The target is CutA, a divalent-cation tolerance protein from the Bacteroidota/Chlorobiota group. The site on it spans several strands, the edge of a helix and an adjoining loop, and it mixes aromatic side chains with acidic ones. The binder is a nanobody of 121 residues. Every structure and outcome here is computed, with no assay behind it.

Target sequence: MIASSVAIVITSFPDSEVASEVVNTLVAENLAACGTISGPSRSIYRWKGEVVQENEHTIILKTHQQCVTKLVNRLTTLHPYEVPEVLVFPAQSAAEGYESWVTSQCSRQFPTDPGSD

Starting nanobody: QVQLQESGGGVVGPGGSLRLACAFSGRNFRIYAIAWFRQTPGEERDFVAAISWVSGRTSYGDFVEGRFTITRDNAKNTVNLQMNFLKPEDTADYYCAAGRWYRRWLVVRYWGQGTQVTVSS

A model of the two together, with the target as the first chain:
Amino acid sequence: MIASSVAIVITSFPDSEVASEVVNTLVAENLAACGTISGPSRSIYRWKGEVVQENEHTIILKTHQQCVTKLVNRLTTLHPYEVPEVLVFPAQSAAEGYESWVTSQCSRQFPTDPGSD
Amino acid sequence: QVQLQESGGGVVGPGGSLRLACAFSGRNFRIYAIAWFRQTPGEERDFVAAISWVSGRTSYGDFVEGRFTITRDNAKNTVNLQMNFLKPEDTADYYCAAGRWYRRWLVVRYWGQGTQVTVSS
Repeated sequence: MIASSVAIVITSFPDSEVASEVVNTLVAENLAACGTISGPSRSIYRWKGEVVQENEHTIILKTHQQCVTKLVNRLTTLHPYEVPEVLVFPAQSAAEGYESWVTSQCSRQFPTDPGSD
Repeated sequence: QVQLQESGGGVVGPGGSLRLACAFSGRNFRIYAIAWFRQTPGEERDFVAAISWVSGRTSYGDFVEGRFTITRDNAKNTVNLQMNFLKPEDTADYYCAAGRWYRRWLVVRYWGQGTQVTVSS
């Protein structure tokens, strides 16, 4: 089974308005085909020996594998946290039309010698 | 190493204004938020304001209540804190700091030497 060219990037933001601003920028720059902003979500984690909680917003970005490095770098630059959650997952598969659409939305940002799949 | 130097402290009457500056240099300072904290004797340092160097995003402590504005000057590698409507309770040592936001937590790695602000009645 050949993995899709689609990659999924997950991150968390403290505020949905800031998240919308950043996702809009990433899509406009062709670094992501789309992004979904979900939430509010409850983040629960340990900090300095204590379990703490806060509300955040989960962002799911869809991009092309060839754009992942540029996307992650740009996202980190734009992110309100200096040390944000940024996780990358390959899509095991994607519907053909969706995969082609993601490719078309991101191809401007492919490296100088993209070679296709 | 990031190096931080504060300036602009002084004495002012209630309702007055001061402008603090933090000059910074060193390797990799661009990965930091630059922040101001303040401290009165015998107390812990309180967060005043921060600006992330690259993104330019700002945050403020609740007690600021819109009275202070943090800005950056990329050309001069300085961060400024404009403090308006000063009150006697704003009297403190003010420290510039460089840190990184992990979610809502600012983890400070470098501190400046501090500059005194006194608001006399």

Residues are numbered sequentially along each chain, without an antibody numbering scheme. At the start, the binder's CDR3 loop lies against target Y45, W47, V52, E54 and E56 and the stretch from Y81 to E85. Its CDR2 loop reaches target E21, T77, L78, P80 and E82. Each variant makes one swap in the best design so far and is compared with that design.

With R103Y, the binder is predicted to hold the target much less firmly. In CDR3, R103 packs against target Y45, E54, E56 and Y81 and forms salt bridges with E56 and E85. Tyrosine has no positive charge to offer these acids, which may be why the variant has no reliable pose.

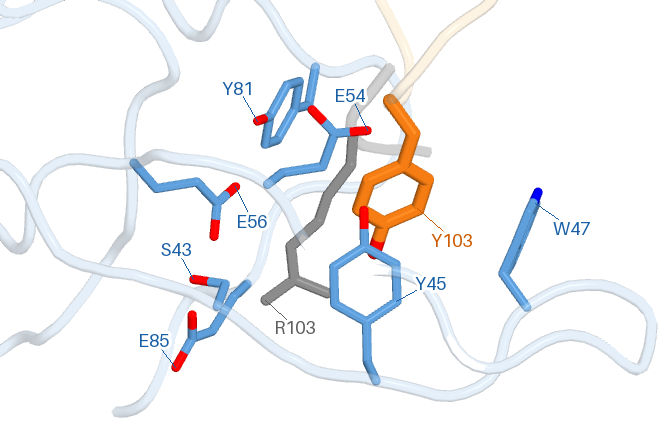
R103Y near target Y45, E56, Y81 and E85, with the old side chain in gray, the new one in orange and target residues in blue. These views use one predicted model apiece and draw its polar contacts as dashes; a bond that most other predictions lack is treated as absent in the text.

As long as Y32E is included, the binder is expected to fall far short of the starting design. Y32, in CDR1, only grazes target E82, and with glutamate there the complex cannot be placed with confidence. Repulsion between neighboring acids is one possible cause, and lost support for the binder's own loops is another.

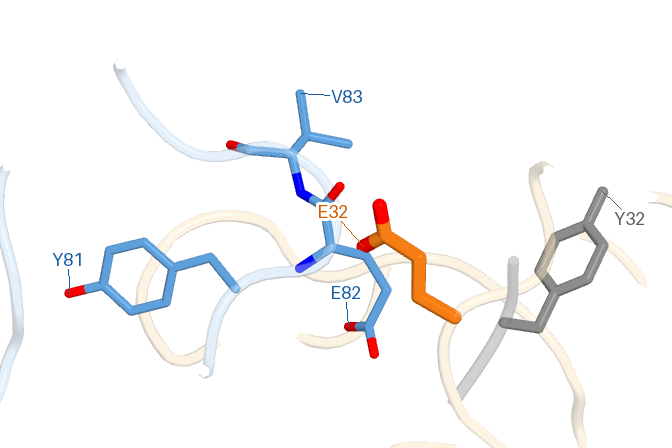
Y32E laid onto the earlier design's pose, near target Y81, E82 and V83.

Swap in V54Q and the model gives a stronger binder. The CDR2 valine rests against target T77, whereas glutamine only brushes it, and binder R57 picks up a contact with target V18. The benefit may come from a shift in how CDR2 sits, since the glutamine itself touches so little. V54Q is carried forward into the best design so far.

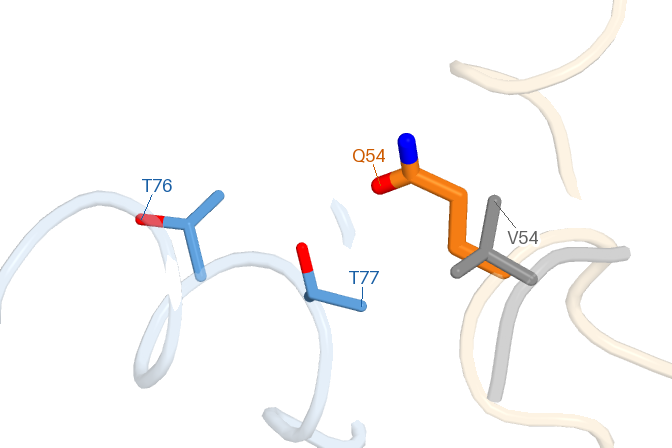
V54Q beside target T76 and T77.

Under S55G, predicted affinity drops steeply. S55 in CDR2 sits against target L78, and the glycine variant yields no dependable pose. Glycine removes the side chain and frees the backbone, so it may loosen the loop as well as give up that contact.

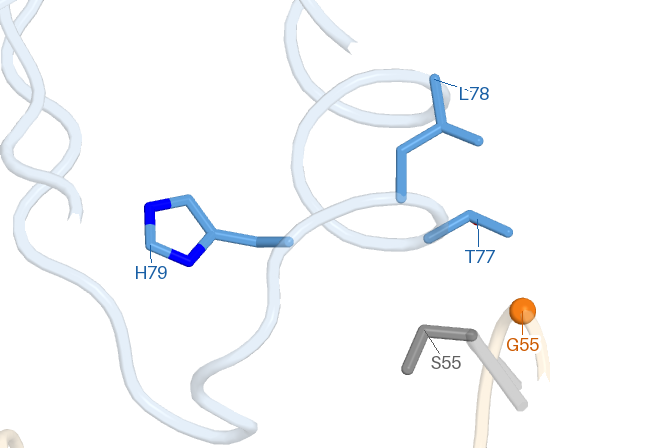
S55G laid onto the earlier design's pose, near target T77, L78 and H79.

R103M greatly diminishes modelled binding. Methionine still lies against target Y45 and Y81, but it loses the contact with E54 and the salt bridge to E56. A long, greasy side chain seems to serve the aromatic part of this pocket while leaving the acids without a partner.

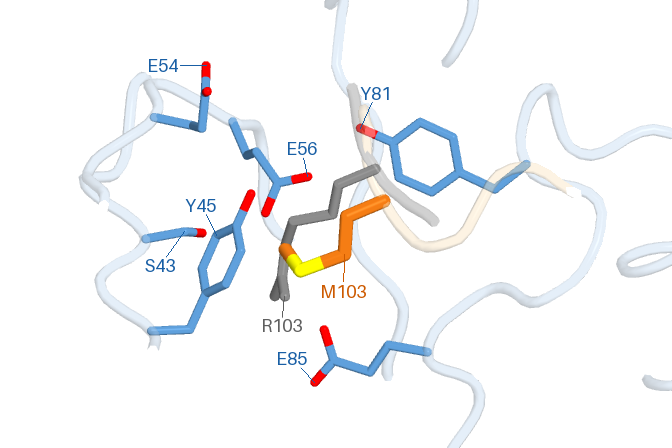
R103M among target Y45, E54, E56, Y81 and E85.

With Y102H, the binder is predicted to hold the target about as firmly as before. Histidine at this CDR3 position packs against target W47 and V83, just as tyrosine does, suggesting that either flat ring can cover the patch. With no clear gain, Y102 stays.

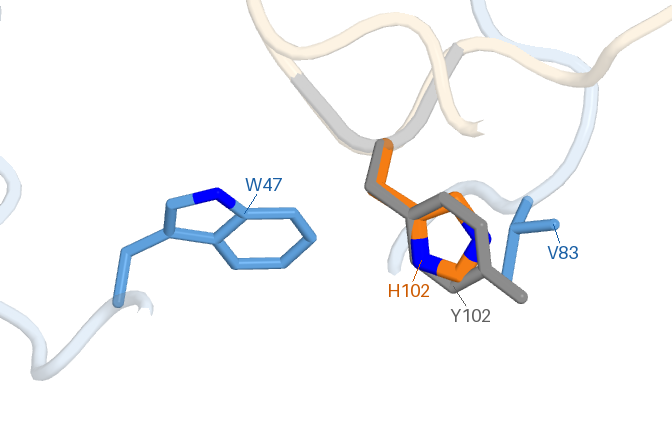
Y102H against target W47 and V83.

A binder carrying A33K is expected to trail the best design so far by a wide margin. A33 in CDR1 makes only glancing contact with target E82. Lysine could in principle pair with that acid, but no convincing pose emerges, perhaps because a long side chain does not fit where a methyl group sat.

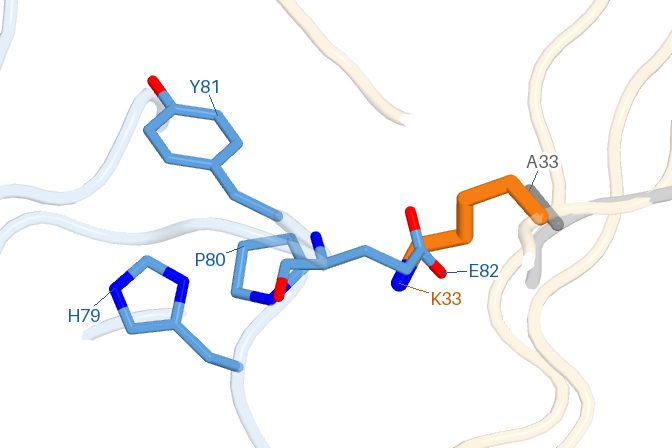
A33K laid onto the earlier design's pose, near target P80, Y81 and E82.

Swap in R104Y and the binder ends up far weaker in the prediction. R104 in CDR3 lies along target E54 and forms a salt bridge with it. Tyrosine cannot supply that charge pairing, a likely reason the modelled complex becomes uncertain.

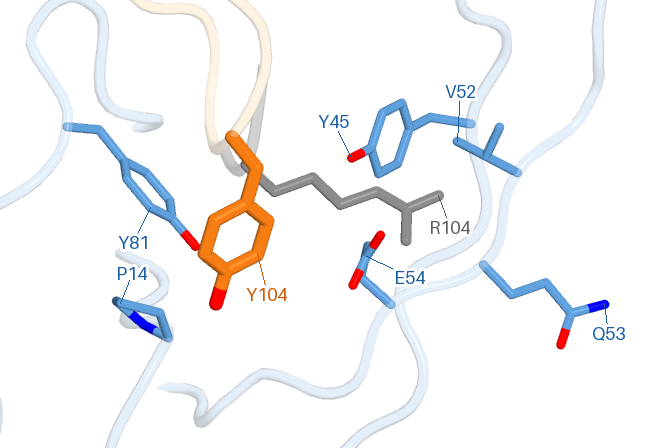
R104Y near target V52, Q53 and E54.

Under W105L, computed affinity moves sharply downward. W105 in CDR3 packs against target Y45, W47 and V52 and also hydrogen bonds to Y45. Leucine is hydrophobic too, but it lacks both the broad ring and a hydrogen-bonding group. Either loss could explain why the variant has no trustworthy pose.

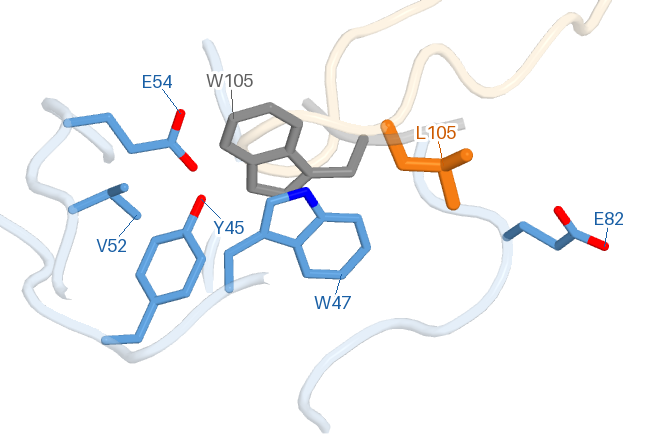
W105L near target Y45, W47 and V52.

R100K leaves predicted binding much diminished. R100 in CDR3 packs against target E82 and V83, and the lysine variant cannot be positioned reliably. The positive charge is kept, so the arginine's reach or its flat guanidinium group is probably what counts.

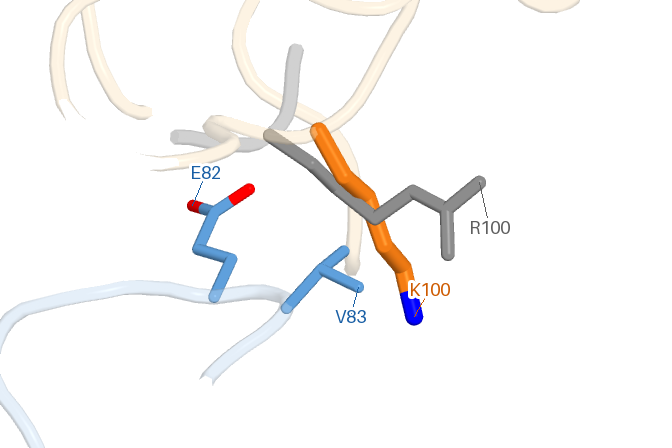
R100K beside target E82 and V83.

With V107N, the modelled binder holds the target far less firmly. Both valine and asparagine at this CDR3 position touch target W47, but the surroundings shift. Binder W101 gains packing on target E82 and binder R103 a salt bridge to target E54, while binder R57 loses its salt bridge to target E21 and binder R100 its packing on E82. A polar amide may be a poor partner for the tryptophan's ring.

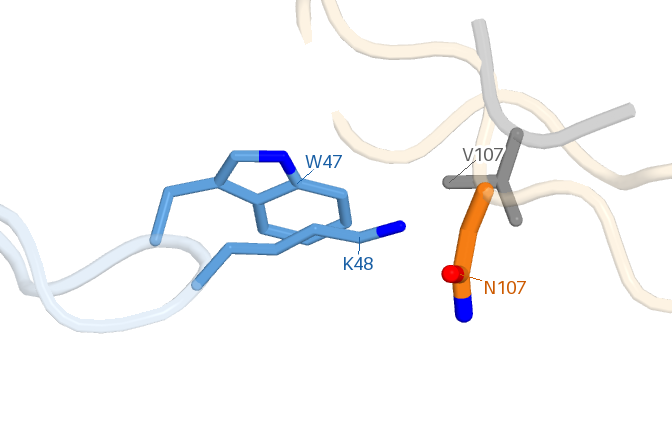
V107N near target W47 and K48.

As long as R103G is included, the binder is predicted to lag far behind the best design so far. Glycine leaves nothing to pack against target Y45, E54, E56 and Y81 or to pair with the charge on E56. The pose is no longer dependable, as might be expected from emptying such a well-connected position.

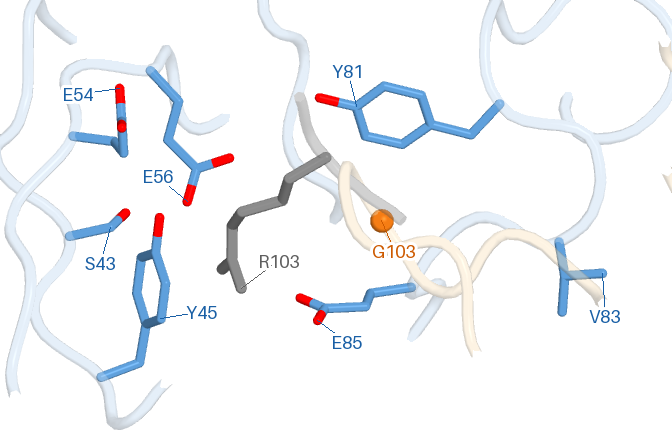
R103G amid target Y45, E54, E56, Y81 and E85.

Swap in W105E and the computed result is a much weaker binder. A charged side chain replaces the ring that lay against target Y45, W47 and V52, close to the acidic target E54, and no credible pose results. Together with the leucine variant, this suggests that the patch needs a large aromatic surface.

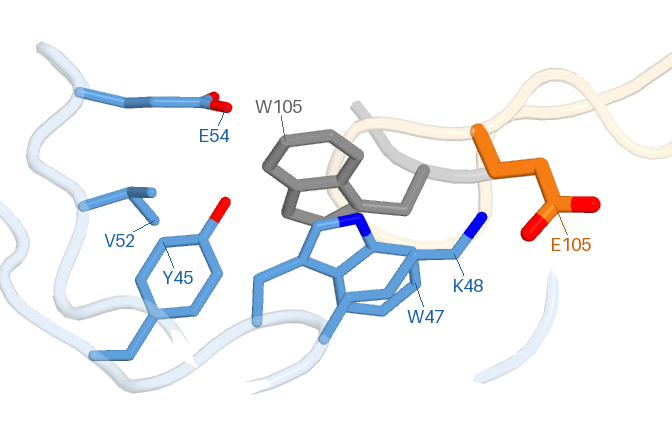
W105E near target Y45, W47, V52 and E54.

Under S55H, predicted affinity moves downward. Histidine trades the serine's contact with target L78 for packing on P80 and a hydrogen bond to the backbone of H79. Meanwhile, binder R57 loses both its contact with P80 and its salt bridge to target E21. The ring may be crowding its neighbor, so serine seems a better size here than either histidine or glycine.

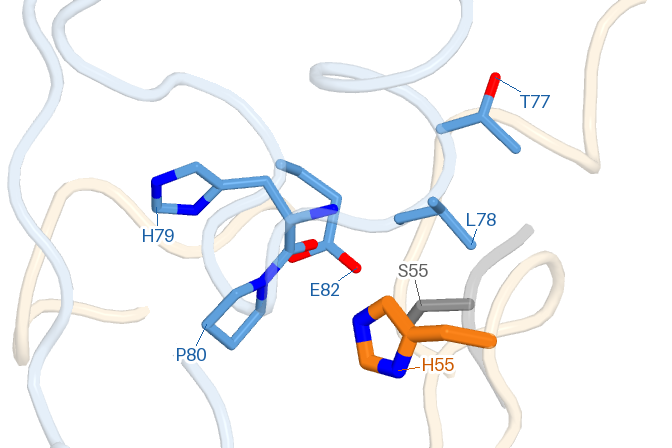
S55H beside target L78, H79 and P80.

V107Y heavily reduces modelled binding. Tyrosine still packs on target W47, and binder W101 gains packing on target E82. Over in CDR2, however, binder R57 lets go of target V18, E21 and the backbone of L78. The extra bulk may tilt the whole binder, and the asparagine result likewise points to a preference for something compact and nonpolar.

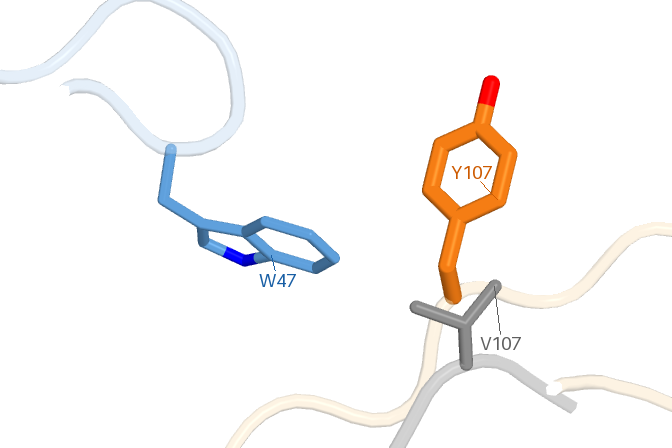
V107Y against target W47.

With Q54S, the binder is expected to hold the target much less firmly. Serine just brushes target T77, as glutamine does, so the contacts do not explain the drop. They do suggest that easing off T77 is not enough to account for the earlier gain from glutamine.

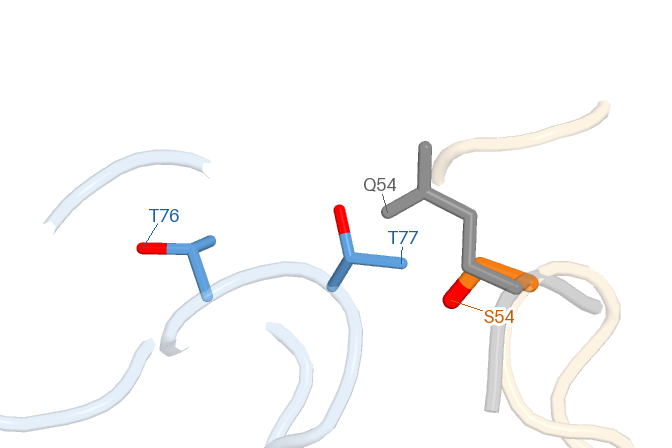
Q54S beside target T76 and T77.

With R57H included, the binder is predicted to outbind the best design so far. The CDR2 arginine packs on target V18 and P80, forms a salt bridge with E21 and hydrogen bonds to the backbone of L78. Histidine keeps only the P80 contact. A compact ring may suit the proline, though the contacts alone do not account for the gain. The E21 salt bridge appears dispensable, so its loss need not be what hurt earlier variants. R57H is carried forward alongside V54Q.

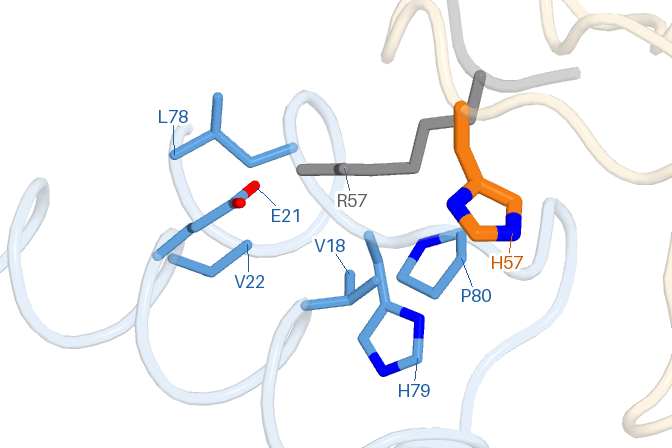
R57H near target V18, E21, L78 and P80.

Swap in R103H and the prediction is a weaker binder. Histidine packs on target Y45 and hydrogen bonds to E54 and E56, but gives up the arginine's contact with Y81 and its salt bridges to E56 and E85. Hydrogen bonds from a shorter, mostly neutral side chain seem to be only a partial substitute, and R103 stays.

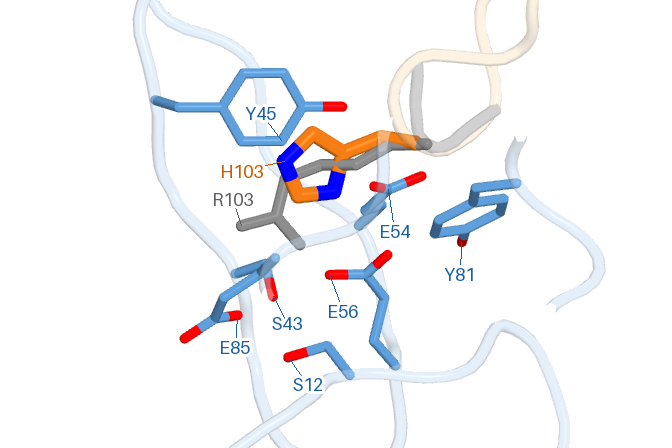
R103H among target Y45, E54, E56, Y81 and E85.

The best design overall is V54Q+R57H. It is predicted to bind far better than the starting nanobody, and its modelled interface is a confident one.

Final sequence: QVQLQESGGGVVGPGGSLRLACAFSGRNFRIYAIAWFRQTPGEERDFVAAISWQSGHTSYGDFVEGRFTITRDNAKNTVNLQMNFLKPEDTADYYCAAGRWYRRWLVVRYWGQGTQVTVSS

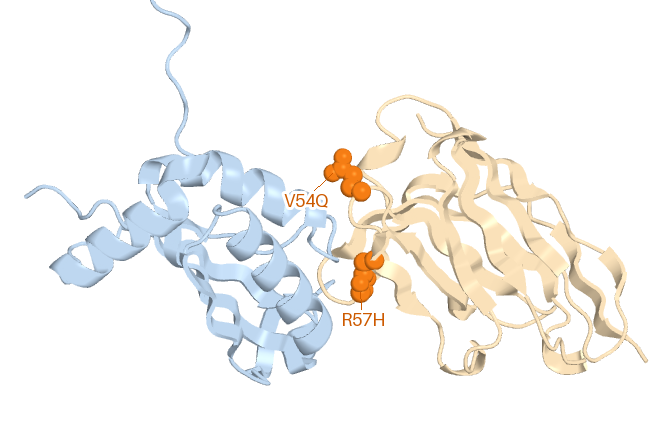
The whole final complex, with the target in pale blue, the binder in pale orange and the side chains changed by V54Q+R57H as orange spheres.

The predictions favor a binder that leans on CDR3 to meet this target's acids and aromatics. They want arginine at binder position 103, reaching past target Y45 and Y81 to E56 and E85, with R104 paired to target E54 and R100 lying on target E82 and V83. Binder W105 supplies a broad ring for target Y45, W47 and V52, and compact, nonpolar V107 suits W47. Binder position 102 accepts tyrosine or histidine. Binder W101 hydrogen bonds through its backbone to target E82 and V83, and binder S52 also bonds to E82, but neither was varied, so their importance is untested.

In CDR2, where both gains arise, the predictions favor glutamine at 54, serine at 55 against target L78, and histidine at 57 against target P80. They disfavor removing the charge at binder positions 103 or 104, substituting lysine for R100, shrinking W105, or making V107 polar or bulky. They also argue against placing glutamate at 32 or lysine at 33 in CDR1, however lightly those positions touch the target.